# An antibody Fv against a RelE/ParE family toxin

The site posed a problem of mixed chemistry. Aliphatic and aromatic side chains lay across its helices and strands, with glutamates on one side and an arginine-bearing loop on the other. A binder had to cover nonpolar surface while leaving the nearby charged and polar groups with partners or access to water.

The target was a RelE/ParE family toxin from a type II toxin-antitoxin system of Sporolactobacillus, and the binder was an antibody Fv. All structures and changes in binding described here came from computation, and none was measured.

Target sequence: MIISISPMAQVDLKEIKKYIESELENSEAAINTITKITKSIHRLSEFPDSGALLSSKASIQIDCRFLIVGSYFVFYRHERDHIYVLRVLYGRRDYMKILFGDSHNNS

Starting design: VH: EVQLVESGGGLVQPGGSLRLSCAASGFTISDYDMNWVRQAPGKGLEWVGFIRDEAEGGTTEYSTSVKGRFTISRDNSKNTLYLQMNSLRAEDTAVYYCARTKFAPIFKFWGQGTLVTVSS VL: DIQMTQSPSSLSASVGDRVTITCRASSSINQLHWYQQKPGKAPKLLIYDASTLQSGVPSRFSGSGSGTDYTLTISSLQPEDFATYYCQQGDSTPLTFGQGTKLEIK

In silico complex, binder last:
């Protein structure tokens, strides 16, 4: 099982760490949070379908799953021997827009 | 050092208008979500609305109690957040805080507030 | 809209007491934060993400809970802890606060 973390998800992880370190001024919590997220991602190699299906009325062709790690959602796809981590986002805020943009790109 | 300083509060009659300002220093306002939170005298906190950082499109959202009457904007050249309040009502009487958020809606950074009194 | 209901609305306690404040969301949430506010001051962040203590906040404060039910605990009340406490959900707009719990000296 191969796990690929997208460039956008890598930026997401860096921004989460930077946010907790700088904005909340809590370097220990930053490390702990990133560690929890990355450990949960690595467990997908054994349990690739453990994340909940991201089902919605508007995403019929979306084969996307998510893990909940504290207040963070890890969005990923499982295709054969690959796990593609798409984004790592705080909570459920507008994740459809973040993941797919406006209707038909840039509405 | 992050600082937020609200101004523009005062006494206004029902149906009137008032514009609040929040001068920001120590950071670039367009890189953050900027919020207004109010507190009526002796009452709890109420989120009024926010304007998203520019990377998220700079769009606004409002609580149902103020939608259609209040407008949030910012002037990046002055590093200042605004709250335009129209059709003011007695229940809009409150201390108005501006608050910075970035990634999550966790309110660590607050101004000291400005009092708006709506009475005849 | 997600409503946040705090309990109790007020309580009296003595220095050294253990105090528990509860917060209930009208639907399941993943983001719950606690604030302390003293008269004439802006709110101060105490706990974020239900249980993570903000830097500089004393270890006598703790938070727990998930889904709809959350608690803030002060293990040994100090004179400076007499204030009003608010919970806040961060899951969806409009962002909402509990009505507050006023903690007074007995």

The prefixes H: and L: mark the binder's heavy and light chains, and unprefixed residues belong to the target. Numbering runs sequentially along each chain rather than following an antibody scheme. Each variant was built on the best design so far and compared with it.

## CDR-L1 and the target's strands

The first substitution was L:N30L. The original asparagine rested against F73 and made a hydrogen bond to S71 through its backbone. The variant was predicted to gain affinity for the target, and it became the best design so far. Leucine kept both interactions and also reached I68. Because I68 and F73 offer nonpolar surface, a branched hydrocarbon probably suited them better than an amide did.

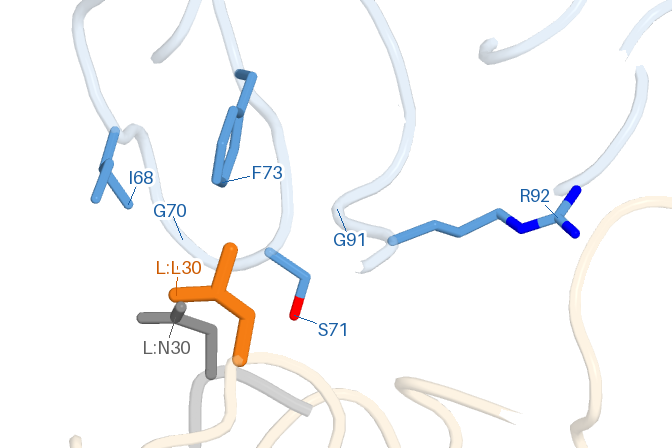
L:N30L near I68, S71 and F73, with the old side chain in gray, the new one in orange and target residues in blue. Here and below, any dashes link polar atoms that lie close in one sampled model; the description keeps to bonds found in a majority of the models.

L:L30E put a carboxylate in place of the leucine lying against I68 and F73. It was predicted to come out behind the best design so far, and leucine stayed. Glutamate retained only the backbone hydrogen bond to S71. Elsewhere, L:Y48 lost a hydrogen bond to N26 and L:D49 lost its packing against Y90. All three residues tried here made the backbone bond, so the likely difference was how well each side chain covered the nonpolar patch.

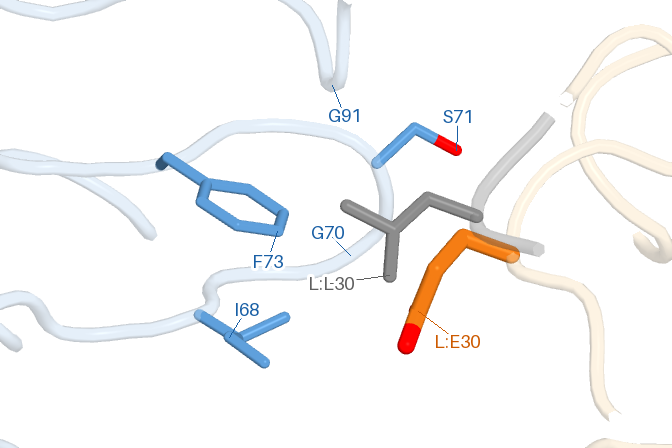
L:L30E with target residues I68, S71 and F73.

## The arginine loop and the heavy-chain periphery

H:D33N + L:D91F replaced two aspartates at once. H:D33, in CDR-H1, had no consistent contact with the target, while L:D91, in CDR-L3, only grazed G91, R92 and R93. In this variant the predicted bond with the target was stronger than in the best design so far, and both substitutions were carried forward.

H:N33 still made no lasting contact, whereas L:F91 lay against R92. H:E56 gained a salt bridge with R93, H:K102 met Y19, and H:P105 met Y90. Hydrogen bonds were lost from L:L30 to S71 and from L:Q31 to Y90 and the G91 backbone. An aromatic ring can sit well along an arginine side chain, but this variant alone could not divide the credit between the two substitutions.

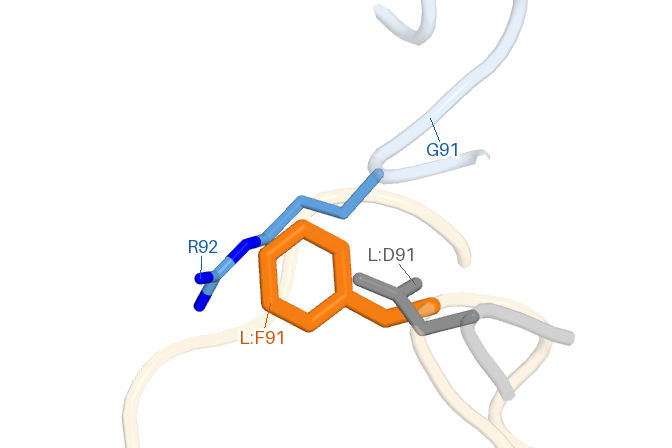
L:D91F with target residues G91 and R92.

H:F50Y added a hydroxyl to a CDR-H2 ring that made no regular contact with the target. Predicted affinity after the substitution was essentially unchanged, and phenylalanine was retained. Tyrosine did not engage the target either, so the extra hydroxyl presumably had little to offer.

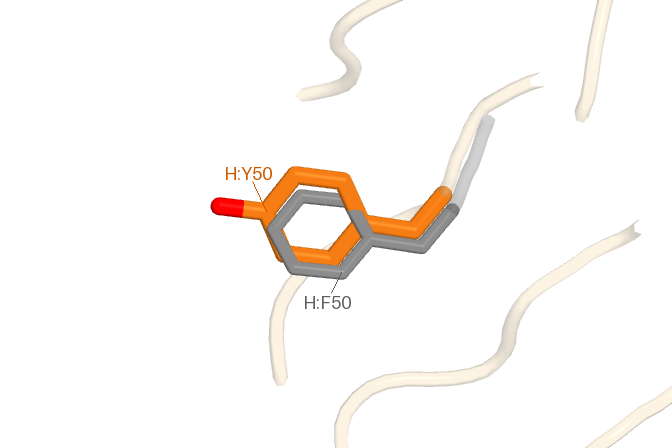
H:F50Y, with no target residue close enough to be drawn.

## The light chain around CDR-L2 and CDR-L3

L:Y48R changed a framework tyrosine whose ring rested on L24, in a target helix. The variant was predicted to lose a great deal of affinity and was dropped. The complex could no longer be modelled with confidence, so no new contacts could be assigned. A plausible explanation was that a flexible, charged side chain made a poor substitute for an aromatic surface against leucine.

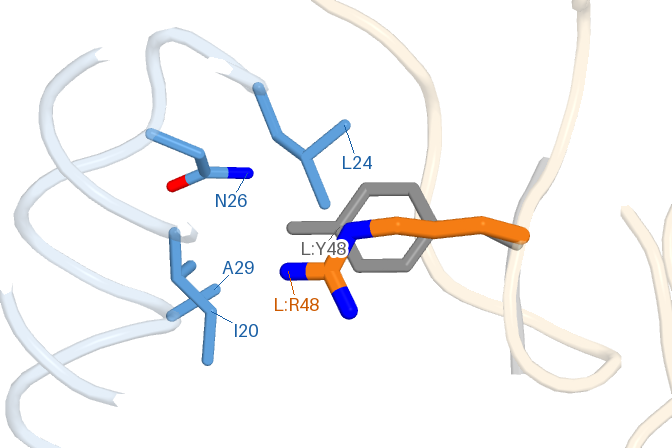
L:Y48R with target residues I20, L24, N26 and A29.

L:L53T altered a CDR-L2 residue that hydrogen-bonded to N26 through its backbone. It was expected to come out about level with the best design so far, which kept its leucine. Threonine only brushed N26. The similar outcome suggested that neither the leucine side chain nor that backbone bond contributed much.

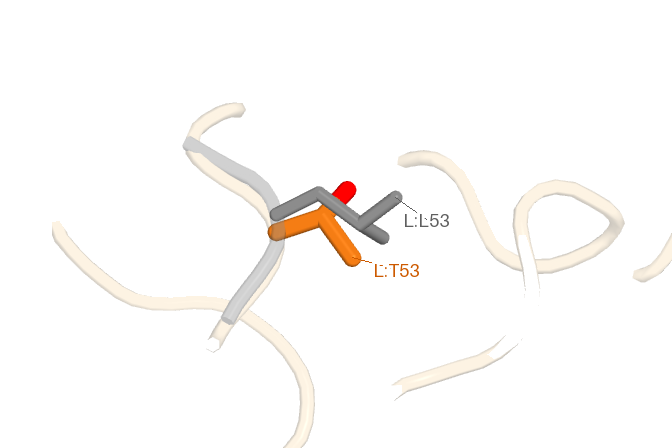
L:L53T, with no target residue near enough to appear.

L:L95K introduced a positive charge at a CDR-L3 position where leucine had no persistent target contact. The modelled bond with the target was stronger than in the best design so far, and the lysine was kept. It made no persistent contact of its own. Instead, L:L30 gained contact with G91 and lost it with I68, L:Q31 regained its hydrogen bond to the G91 backbone, and L:D49 settled against Y90. The salt bridge from H:E56 to R93 disappeared. The benefit may have been indirect, but these shifts did not establish its cause.

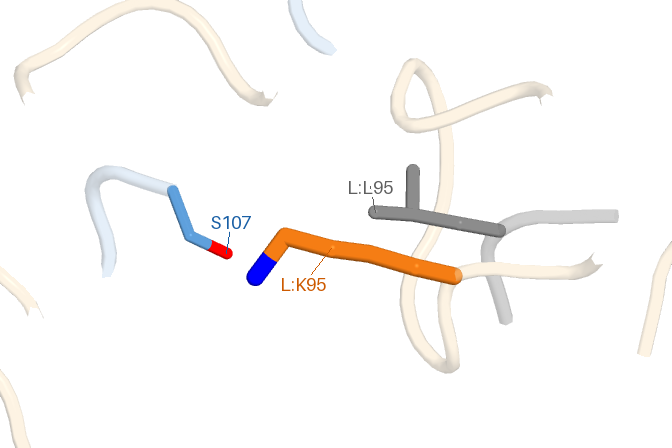
L:L95K with target residue S107.

L:Y48E returned to the tyrosine covering L24, this time with a negative charge. Predicted affinity after the substitution was sharply reduced, and tyrosine stayed. As with arginine, the model gave no trustworthy arrangement of the complex. Since both charges fared badly, the likely trouble was losing the ring and placing a charge of either sign beside a nonpolar residue. No uncharged replacement was tried.

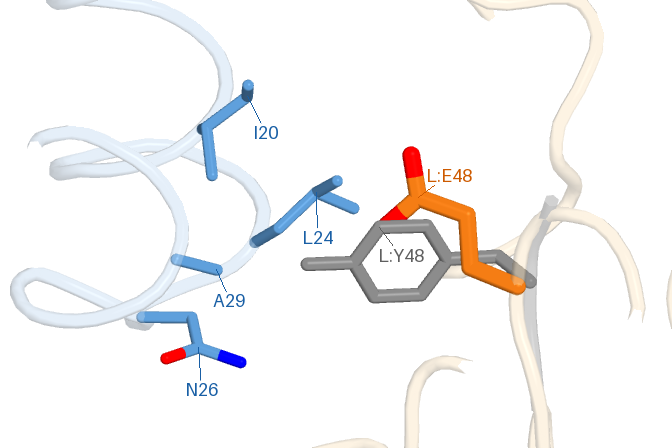
L:Y48E, laid onto the earlier design's pose, with target residues I20, L24, N26 and A29.

## Around Y90 and the neighbouring helix

L:G90D added a side chain to a CDR-L3 glycine that had no sustained contact with the target. The variant was predicted to lose affinity and was not kept. The aspartate both touched Y90 and hydrogen-bonded to it. However, L:Q31 lost its own packing against Y90 and its hydrogen bonds to the backbones of S71 and G91, gaining a different bond to S71 instead. The aspartate seemed to have displaced a useful neighbour, and partly burying its charge may have added to the cost.

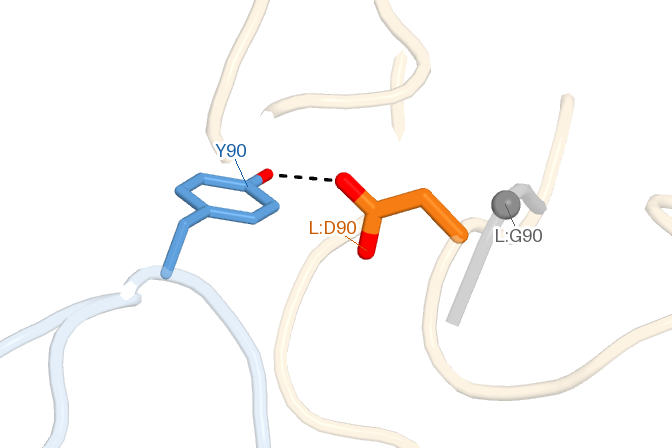
L:G90D with target residue Y90.

H:F103K replaced the CDR-H3 phenylalanine that nestled among E15, I16, Y19, Y72 and Y90. It was predicted to come out far behind the best design so far, and phenylalanine was retained. Lysine still touched E15 and Y19, but left I16, Y72 and Y90 and formed no salt bridge with E15. L:L30 also lost contact with G91, and L:Q31 lost its bonds to the S71 and G91 backbones. Despite the nearby glutamate, this pocket appeared to need a broad hydrophobic side chain.

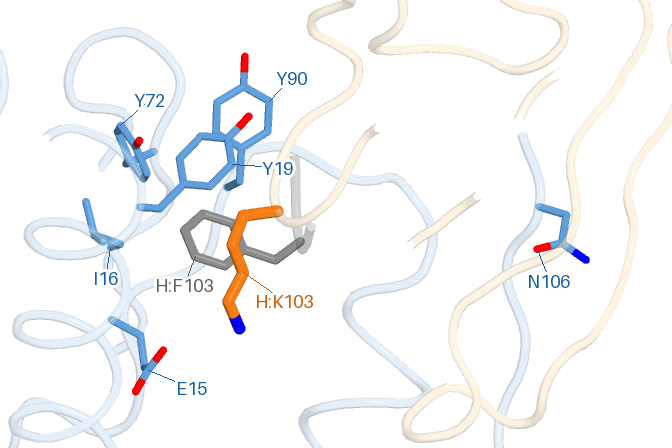
H:F103K with target residues E15, I16, Y19, Y72 and Y90.

L:T52N changed a CDR-L2 threonine that had only a glancing contact with N26. The predicted bond with the target was stronger than in the best design so far, so asparagine was carried forward. It had no stable contact with the target, although L:L30 moved back onto I68 and away from G91. The contacts gave no clear reason for the gain.

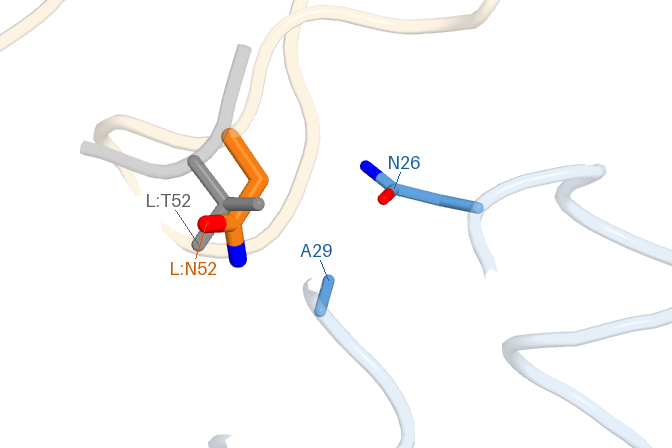
L:T52N with target residues N26 and A29.

L:H33A shortened a CDR-L1 histidine that just reached Y90. Predicted affinity after the substitution was reduced, and histidine stayed. Alanine did not engage the target, and the rest of the loop loosened its hold. L:S28 lost its backbone hydrogen bond to R93, L:L30 left S71, and L:Q31 lost its bond to the S71 backbone. H:E56 regained its salt bridge with R93 and H:F103 touched the same arginine, but these did not compensate. The histidine may have helped position CDR-L1 despite making little direct contact.

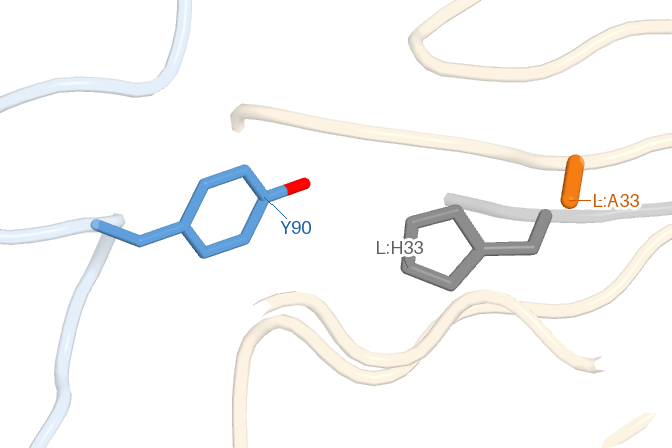
L:H33A with target residue Y90.

## The charged edges of the site

H:K108R exchanged one cation for another in CDR-H3. The lysine formed a salt bridge with E25 and a hydrogen bond to the E23 backbone. The variant was predicted to keep roughly the affinity of the best design so far, and lysine remained. Arginine preserved both interactions and also leaned against E23. Either long, positive side chain appeared able to serve this acidic edge.

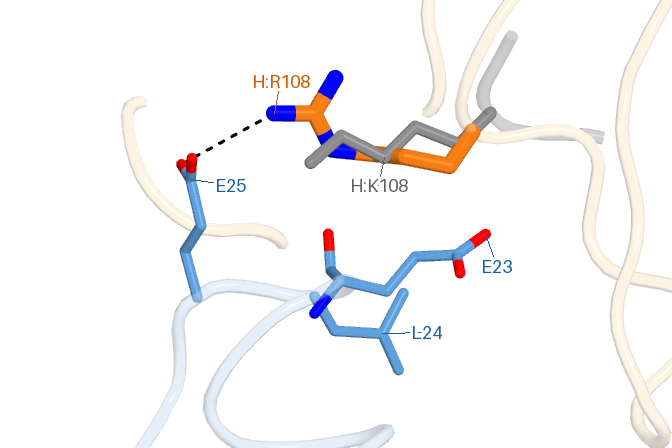
H:K108R with target residues E23, L24 and E25.

L:F91D restored the starting aspartate while leaving H:N33 in place. By this stage the phenylalanine lay along G91, R92 and R93, and its backbone hydrogen-bonded to that of R93. The variant was expected to come out behind the best design so far, and phenylalanine was kept.

Aspartate retained a backbone hydrogen bond to R93, but lost the packing and formed no salt bridge with either arginine. The contacts of H:F103 with E15, L:S28 with R93 and L:L30 with the surface of S71 were lost, while L:L30 and L:S55 gained hydrogen bonds to S71 and the E25 backbone, respectively. This reversal showed that phenylalanine was favored in its own right, probably for covering the loop. The contribution of H:D33N remained unknown.

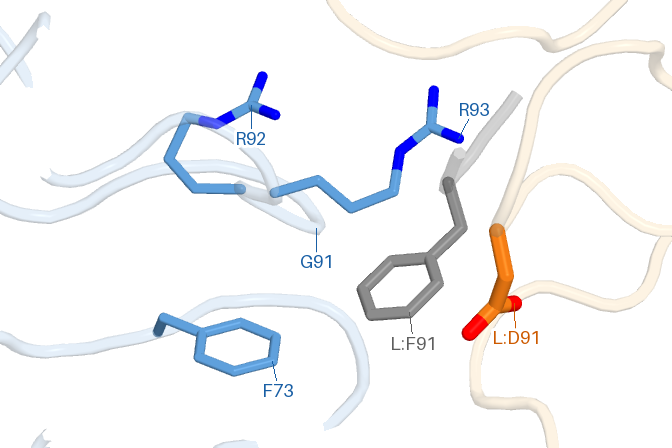
L:F91D with target residues F73, G91, R92 and R93.

H:K108Y put a neutral aromatic residue in place of the lysine that bound E25 and the E23 backbone. The modelled bond with the target was weaker than in the best design so far, so lysine stayed. Tyrosine lay against E23 and L24 and hydrogen-bonded to E25, but the salt bridge and the bond to the E23 backbone were gone. H:F109 also left E23, while H:F103 gained contact with Y72. Together with the arginine result, this suggested that positive charge mattered more here than added surface.

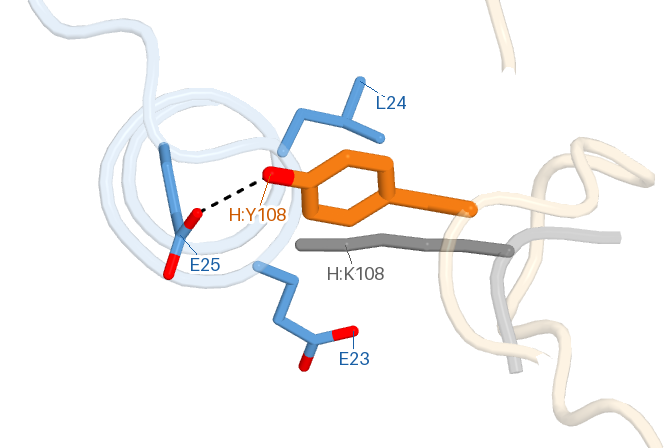
H:K108Y with target residues E23, L24 and E25.

L:S55W greatly enlarged a CDR-L2 serine that touched E25. Predicted affinity after the substitution was about the same, and serine was retained. Tryptophan touched only that same glutamate, so its extra bulk apparently found no useful nonpolar partner.

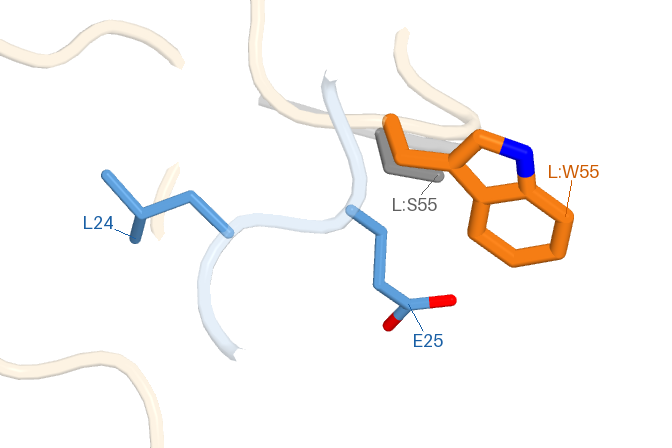
L:S55W with target residues L24 and E25.

## The resulting design

The best design overall carried H:D33N + L:N30L + L:T52N + L:D91F + L:L95K. It was predicted to bind far better than the starting design, and its interface was modelled with confidence.

Final design: VH: EVQLVESGGGLVQPGGSLRLSCAASGFTISDYNMNWVRQAPGKGLEWVGFIRDEAEGGTTEYSTSVKGRFTISRDNSKNTLYLQMNSLRAEDTAVYYCARTKFAPIFKFWGQGTLVTVSS VL: DIQMTQSPSSLSASVGDRVTITCRASSSILQLHWYQQKPGKAPKLLIYDASNLQSGVPSRFSGSGSGTDYTLTISSLQPEDFATYYCQQGFSTPKTFGQGTKLEIK

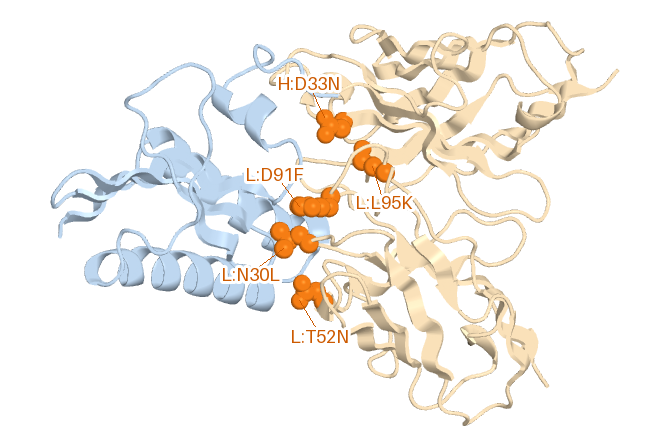
The whole final complex, with the target in pale blue, the binder in pale orange and the side chains that differ from the start as orange spheres.

## What the predictions favored

The predictions favored hydrophobic or aromatic side chains at four positions. H:F103 among I16, Y19 and Y90, and L:Y48 against L24, suffered most when replaced. Leucine suited L:30 against I68 and F73, and phenylalanine suited L:91 along G91, R92 and R93. Every charged residue tried at these positions fared worse, even when an opposite charge lay nearby on the target.

At the acidic edge, the predictions favored lysine or arginine at H:108 to pair with E25. The untested H:R100 also formed a salt bridge, with E23. Around Y90, they favored keeping glycine at L:90 and histidine at L:33, which appeared to preserve the hydrogen bonds from L:Q31 to the target's backbone.

L:K95 and L:N52 were favored for reasons the contacts did not explain, while the substitutions at H:50, L:53 and L:55 made little difference. The changes to avoid were charges on the nonpolar patches, removal of the cation facing E25, and new contacts made at the expense of the network around Y90.